# Mutations in a minibinder against a CENP-V/GFA domain-containing protein from Agaricales

Target: MSGSSQQPKYHGSCLCGAVEYGLTGEAFTHLVCHCVNCQKVTGTAFASNVFFNKEQVSVTKGKEALKEYADPHTQSGKPYRRAFCGECGSFVLGFPEQNPKIAIVASGSLDAEFQGKWAPTKEFYDHTKRAWLPKIPIGGDAKL

Starting binder: DPDREARDKEFLEYAEEVREAARRKIAEAIEEARRKGGMSPGELLERIKKILERAYIELEAYFIMQ

Modelled complex:
């Protein structure tokens, strides 16, 4: 039995509270994506995507309410599974089949005390960025 | 395809940024390994592997959402 588990340090939830997740450790990157898929799934100008290793992310409440759309419309041809609460529709997590060792947190679903924790380091898909948005200030070039 | 050229240009610019960041990180690791009491060649290899793995993940991310 692998009884070793880290207690989550960070938490998030959907709008109605039916789905909760916990995070162990730190994100390794945060990016803003202006692609049309991200605009549609969030219903706003962009998605704010916080990247974790898959094993860092656990659904701690309401796994049965968490629904997925396996979006096949990616340049790689491998689906991006966008997870949302089936009761309130909140987009909370993403699971890319292109790299199943990654889980992506929708930063807006983080509990309020954690939402400023990981500032974005890059923007993708500038050519579909809404014209009324300025460039997002970030702390320099690509960070490894 | 009206967006293809823009996507290709954006990714190539980003790939150059990631390449340069990886170059700097590898150069730093090599300098650390050269210092007296610094990391061993085996430790340097492992550090470089992690740098390259992370660089690939950063590039790969461009293709995840669309």
């Amino acid at each position: 039995m692998s009884g070793s588990s880290q207690q989550p340090k960070y938490h998030g939830s959907c709008l109605c509270g039916a789905v909760e997740y916990g995070l162990t450790g730190e994100a390794f990157t945060h990016l803003v994506c202006h692609c049309v898929n991200c605009q549609k799934v969030t219903g706003t100008a962009f998605a704010s995507n916080v990247f974790f290793n898959k094993e860092q992310v656990s659904v701690t409440k309401g796994k049965e309410a968490l629904k997925e759309y396996a979006d096949p419309h990616t340049q790689s041809g491998k689906p991006y599974r966008r997870a949302f609460c089936g009761e309130c529709g909140s987009f909370v997590l993403g699971f890319p089949e292109q790299n199943p060792k990654i889980a992506i947190v929708a930063s807006g679903s983080l509990d309020a005390e954690f939402q400023g924790k990981w500032a974005p380091t890059k923007e993708f898909y500038d050519h579909t960025k809404r014209a009324w948005l300025p460039k997002i200030p970030i702390g320099g070039d690509a960070k490894l | 395809d009206p967006d293809r050229e823009a996507r290709d240009k954006e990714f190539l610019e980003y790939a150059e940024e990631v390449r340069e960041a990886a170059r700097r990180k590898i150069a730093e690791a090599i300098e650390e390994a050269r210092r007296k009491g610094g990391m061993s060649p085996g430790e340097l290899l492992e550090r470089i592997k992690k740098i390259l793995e992370r660089a690939y993940i950063e590039l790969e991310a461009y293709f995840i959402m669309q």

All structures and changes in binding described here are computed predictions, not measurements.

## Helix 2 and the aromatic face of the target

The binder is changed by R54H+E58Q, both in helix 2. What follows is a predicted impairment, so the starting design remains the parent, the best design so far. Binder R54 hydrogen-bonds to the backbone of target F28 and K143, whereas histidine only packs against F28. Q58 loses the salt bridge to target K122, and both positions release target L144. Weaker attachment to the target's C-terminal tail may explain the result.

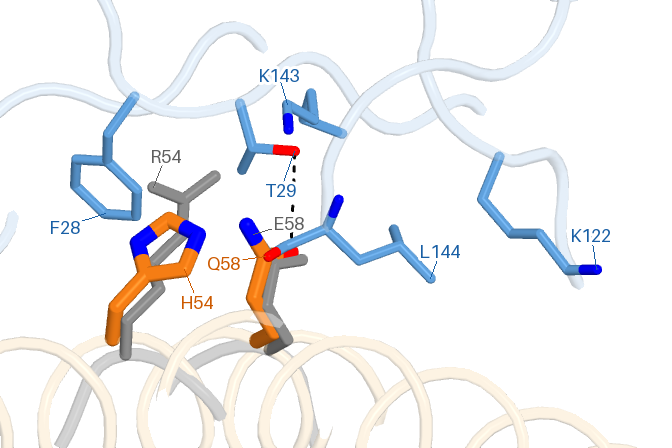
E58Q and R54H near target F28, T29, K122, K143 and L144, with old side chains gray, new ones orange and target residues blue. These views use one predicted model apiece and draw its polar contacts as dashes; the description keeps to bonds found in a majority of the models.

The interface after E58H+F63N+M65V is predicted to be less stable. H58 trades the salt bridge for wider packing, and N63 still touches target Q75. In the binder's terminal loop, V65 shifts toward target L31, F51 and F124, leaving C38 and Y80 and losing backbone hydrogen bonds to N37 and R82. Valine may be too short here, although its effect is not isolated.

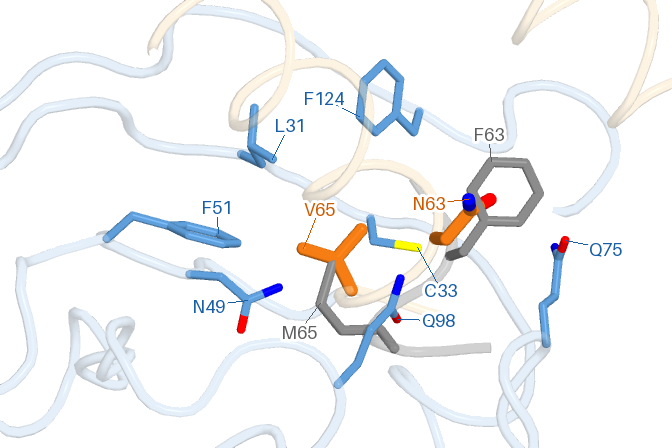
M65V and F63N with target L31, C33, N49, F51, Q75, Q98 and F124.

Mutant D3T+R7H+Y62N falls far below the parent in predicted binding. In the parent, these residues lie against target F124, Y125 and H127. The mutant cannot be placed reliably on the target, so its contacts offer no explanation.

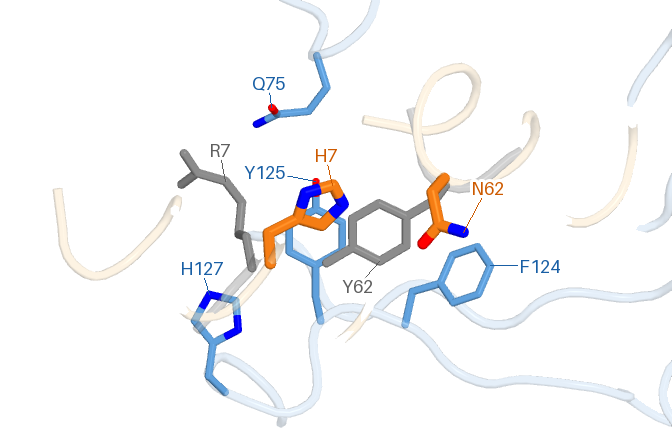
R7H and Y62N with target Q75, F124, Y125 and H127.

## The terminal loop and its neighbors

Predicted binding after E58I+M65F is stronger, and this mutant becomes the parent. F65 keeps methionine's contacts with target C33, C38 and Y80, and its backbone hydrogen bonds, while adding N49, F51, I104 and F124. The ring appears to fill a largely hydrophobic pocket more completely. I58 rests against target F28 and A142 without the salt bridge, and may also contribute.

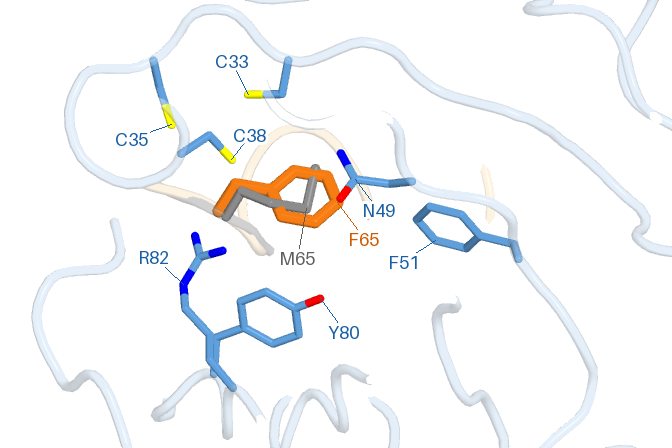
M65F with target C33, C35, C38, N49, F51, Y80 and R82.

The sequence containing K25Q+Y62A is predicted to bind much more loosely. Q25, in helix 1, gains hydrogen bonds to the backbone of target A142 and L144. A62 makes a backbone hydrogen bond to target Y125 but cannot replace tyrosine's packing against F124 and Y125. Lost aromatic contact is a plausible cause, though K25Q cannot be excluded.

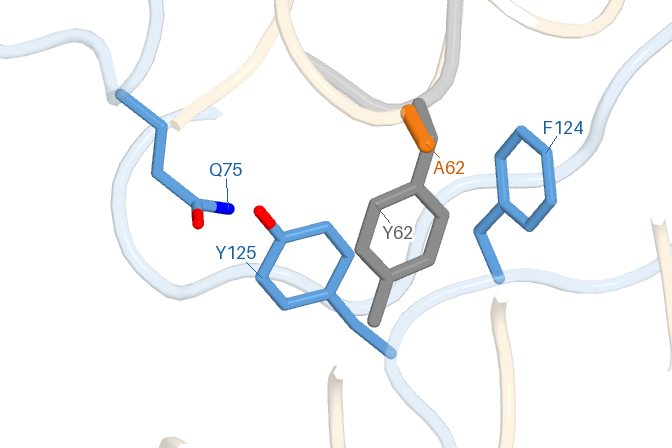
Y62A with target Q75, F124 and Y125.

The parent is next changed by F65H alone, and a large impairment is predicted. Histidine keeps target C33 and C38 and hydrogen-bonds to N49, but loses F51, Y80, I104, F124 and the backbone bonds. A smaller, polar ring seems a poor match for this pocket.

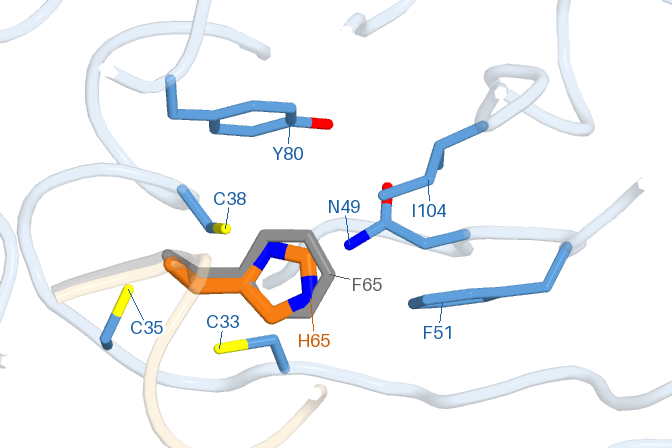
F65H with target C33, C35, C38, N49, F51, Y80 and I104.

## Helix 1 and the target's C-terminal region

With A21L+I58L+E60Q, the modelled interface is more stable, and these mutations are carried forward. Binder A21 hardly reaches target L144, whereas leucine packs against D141, A142 and L144. L58 adds target T29 and L144 to isoleucine's contacts, and Q60 keeps the hydrogen bond to target N99. Nonpolar packing on the tail from both helices probably helps, but the contributions cannot be separated.

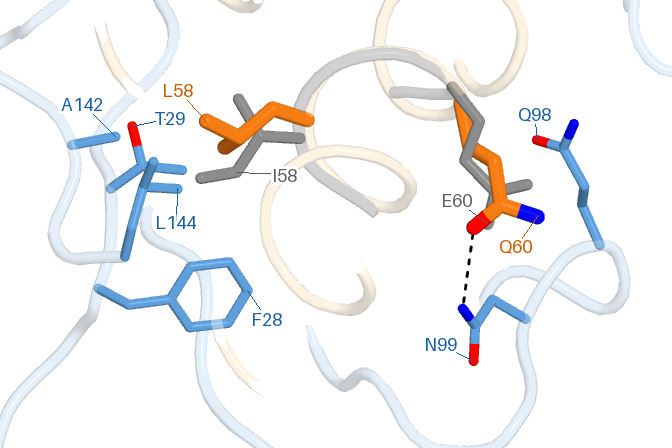
I58L and E60Q with target F28, T29, Q98, N99, A142 and L144.

Mutant R7K roughly matches the parent in predicted binding and is not retained. Lysine preserves the charge and the packing against target Y125 and H127, and also touches Q75. Arginine's guanidinium group appears dispensable.

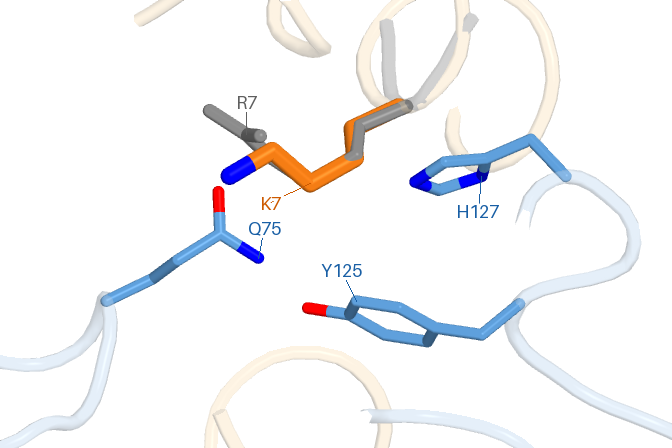
R7K with target Q75, Y125 and H127.

Predicted binding after Y14D+A22S+K25Q is far weaker. Binder Y14 lies against target K122 and F124; aspartate forms a salt bridge with the former but abandons the latter. S22 remains peripheral, and Q25 again bonds to the tail backbone. The new charge pair may not repay the lost ring, although K25Q is a recurring alternative explanation.

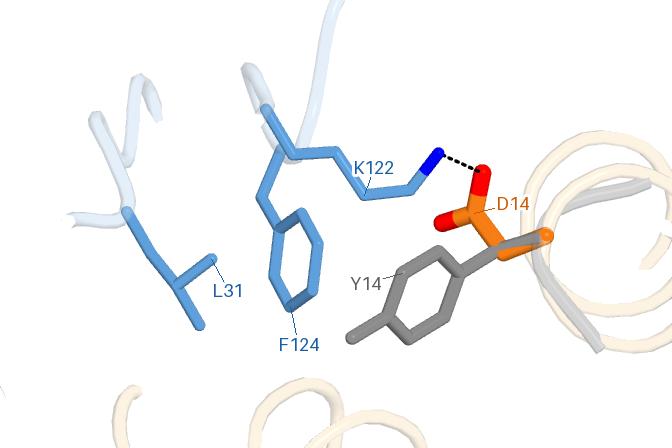
Y14D with target L31, K122 and F124.

The sequence containing A22R is predicted to bind more tightly and becomes the parent. Both alanine and arginine only graze target L144, so the contacts do not explain the gain.

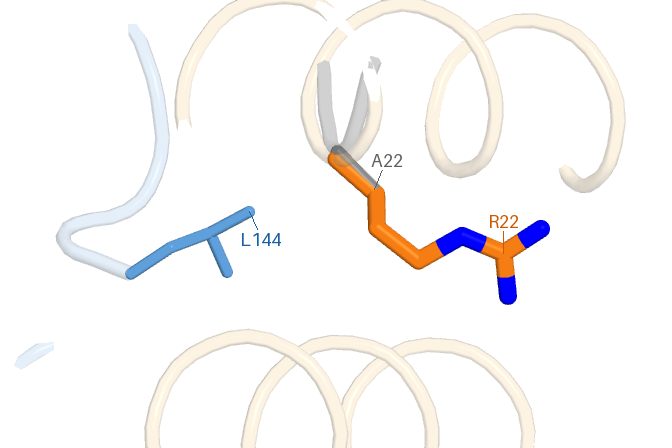
A22R beside target L144.

## The binder's termini

The binder is changed by R7E+Q66L, with essentially no net effect on predicted binding, and the parent is kept. E7 still packs against target Y125 and hydrogen-bonds to H127. L66 retains glutamine's contacts with target C35 and Y125 and adds packing and a backbone hydrogen bond with Q75. Both positions appear tolerant, unless their effects cancel.

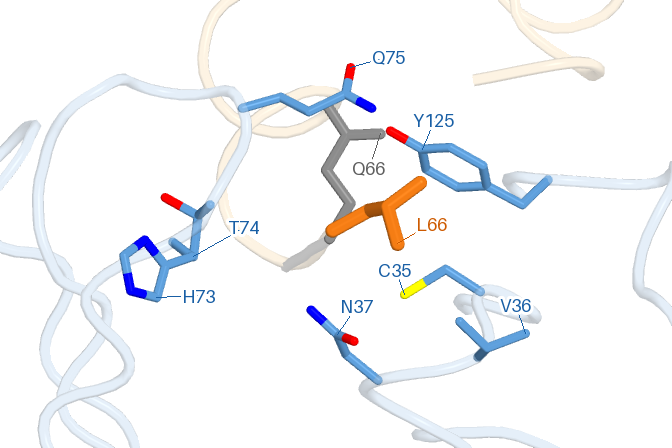
Q66L with target C35, V36, N37, H73, T74, Q75 and Y125.

## The surface around target F28 and L144

The interface after R7T+K25D+L58H is predicted to be much less stable. T7 keeps its contact with target Y125. D25 exchanges packing on target L144 for a salt bridge to K143, while H58 hydrogen-bonds to T29 and leaves A142. Binder R24 and R47 also lose their bonds to the tail, suggesting that the new polar contacts come at the expense of a better arrangement.

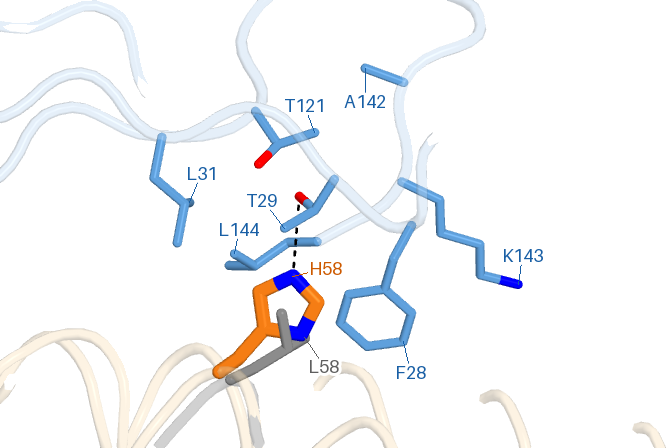
L58H with target F28, T29, L31, T121, A142, K143 and L144.

Mutant R54E greatly underperforms the parent in predicted binding. Glutamate still touches target L144 but loses the packing against F28 and the hydrogen bond to the K143 backbone. Arginine probably suits this site because it combines a long packing surface with hydrogen-bond donors, a reading that also fits the earlier R54H mutant.

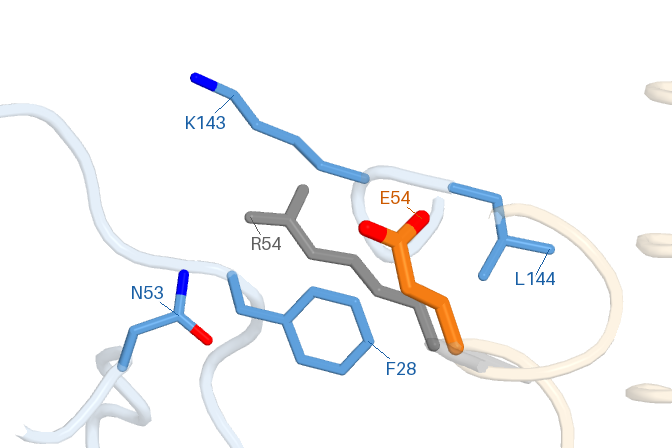
R54E with target F28, N53, K143 and L144.

## The pocket and the segment around target F124

Predicted binding after L21R+F65M is much weaker. R21 forms a salt bridge with target D141, but binder R24 loses its own, so one charge pair simply replaces another. M65 gives up target C38, Y80 and I104 and the backbone bond to N37. This agrees with a preference for phenylalanine, though the reversion is not tested alone.

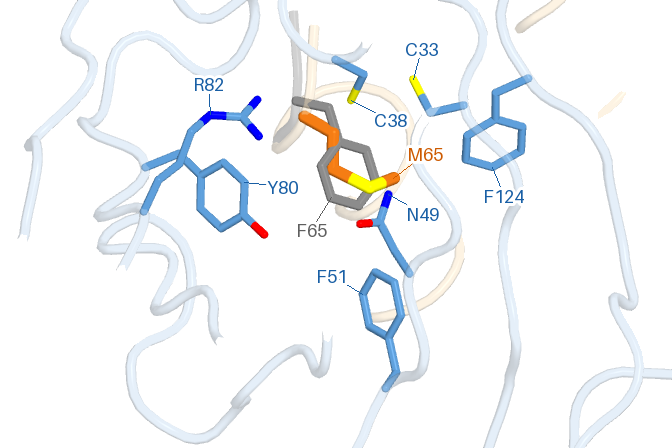
F65M with target C33, C38, N49, F51, Y80, R82 and F124.

The sequence containing E10M+E17K is predicted to bind far more loosely. Binder E10 hydrogen-bonds to the backbone of target Y125 and D126, whereas methionine merely touches D126. K17 loses glutamate's salt bridge to target K122 and may be repelled by it. Either change could loosen helix 1, and binder F65 also loses its backbone bonds.

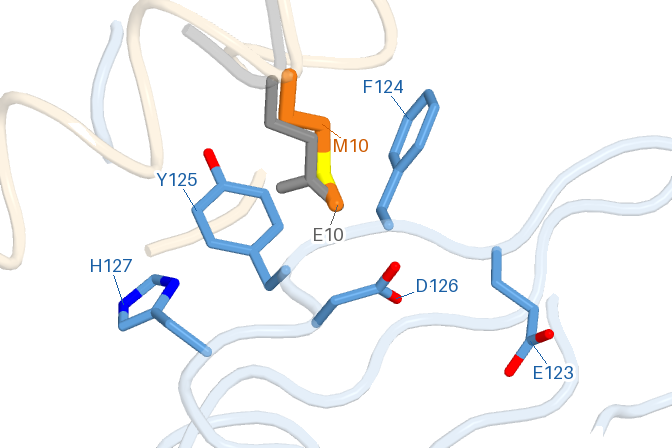
E10M with target E123, F124, Y125, D126 and H127.

The binder is changed by A55G+F63M, and the predicted result is impaired binding. Position 55 has little target contact with either residue, and M63 still packs against target Q75 and S76. Binder F65, however, loses its backbone bonds and its contact with target I104. The cost may be indirect, perhaps because glycine destabilizes helix 2.

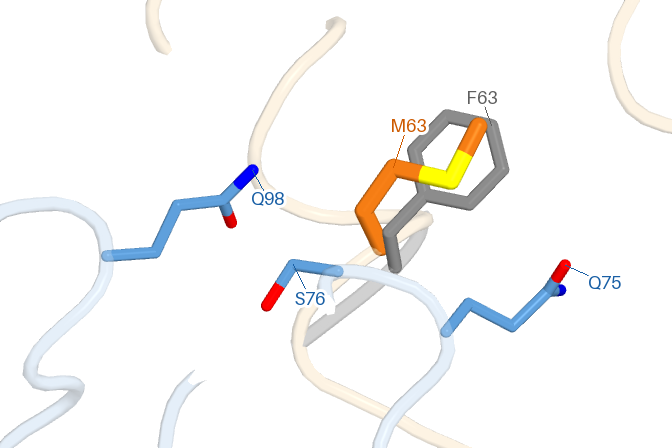
F63M with target Q75, S76 and Q98.

After E10S+I51M+E53Q, the computed interface is less stable. S10 makes no lasting target contact, Q53 loses the salt bridge to target K101, and M51 packs on target L144 as isoleucine does. Removal of the carboxylates is the likeliest cause. Serine, like methionine, fails to reproduce the hydrogen bonds of binder E10.

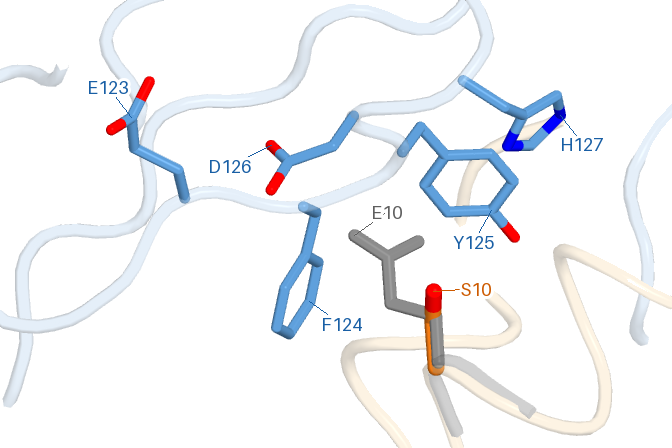
E10S with target E123, F124, Y125, D126 and H127.

Mutant Y14R+A61I stands far below the parent in predicted binding. R14 keeps target K122 and F124 and bonds to the E123 backbone, while I61 adds L31 to alanine's contacts with F51 and F124. Neighboring binder Q60, however, loses its packing on target Q98 and its bond to N99. Isoleucine may wedge helix 2 outward, or R14 may sit unfavorably beside the positive K122.

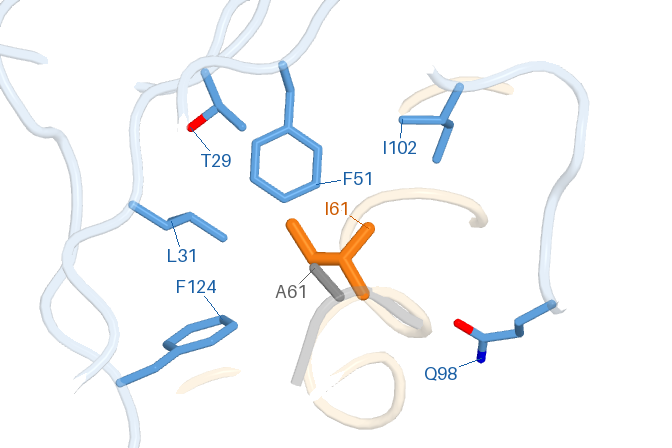
A61I with target T29, L31, F51, Q98, I102 and F124.

## Contacts at target D141 and C35

Predicted binding after L21Y+Q66L is weaker. Y21 touches target L144 but no longer D141, and binder R24, K25 and R47 lose their previous contacts with the tail. L66 keeps target C35 and Y125. Because Q66L is tolerated alongside R7E, the bulky tyrosine is the more likely cause.

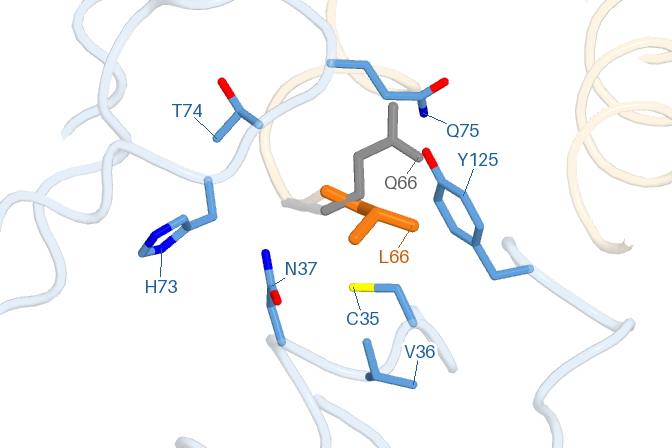
Q66L with target C35, V36, N37, H73, T74, Q75 and Y125.

## The complete interface

The best design carries A21L+A22R+E58L+E60Q+M65F. It is predicted to bind far better than the starting binder, with a confidently modelled interface.

Final binder: DPDREARDKEFLEYAEEVRELRRRKIAEAIEEARRKGGMSPGELLERIKKILERAYILLQAYFIFQ

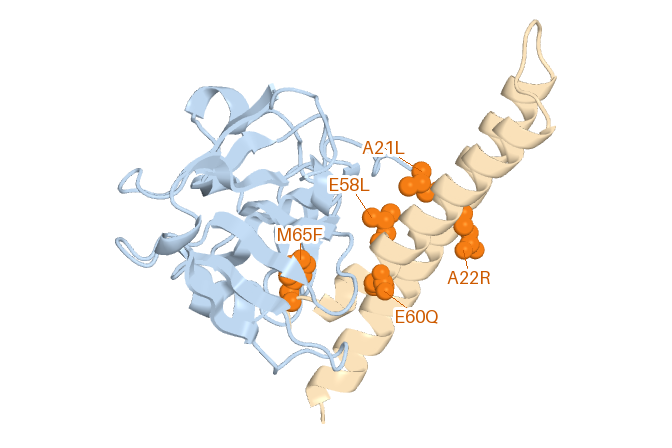
The final complex, with the target pale blue, the binder pale orange and side chains that differ from the start as orange spheres.

The predictions favor a large nonpolar ring at binder position 65, filling the pocket lined by target C33, C38, F51, Y80, I104 and F124. They also favor arginine at 54, linking target F28 to the tail backbone. Single mutations support both preferences. A single mutation also supports arginine at 22, for reasons that remain unclear.

Evidence from combined mutations is less certain. It favors leucines at binder positions 21 and 58 around target L144, tyrosines at 14 and 62 against target F124, and a small residue at 61. Glutamate appears to suit binder position 10, facing the backbone of target Y125 and D126, and positions 17 and 53, opposite target K122 and K101. Binder positions 7 and 66 seem more permissive.

The predictions argue against a polar ring at 65, an acidic residue at 54 and, more tentatively, replacing binder K25 or putting glycine in helix 2. Above all, they discourage trading nonpolar packing for a new hydrogen bond or salt bridge, an exchange that repeatedly accompanies weaker predicted binding.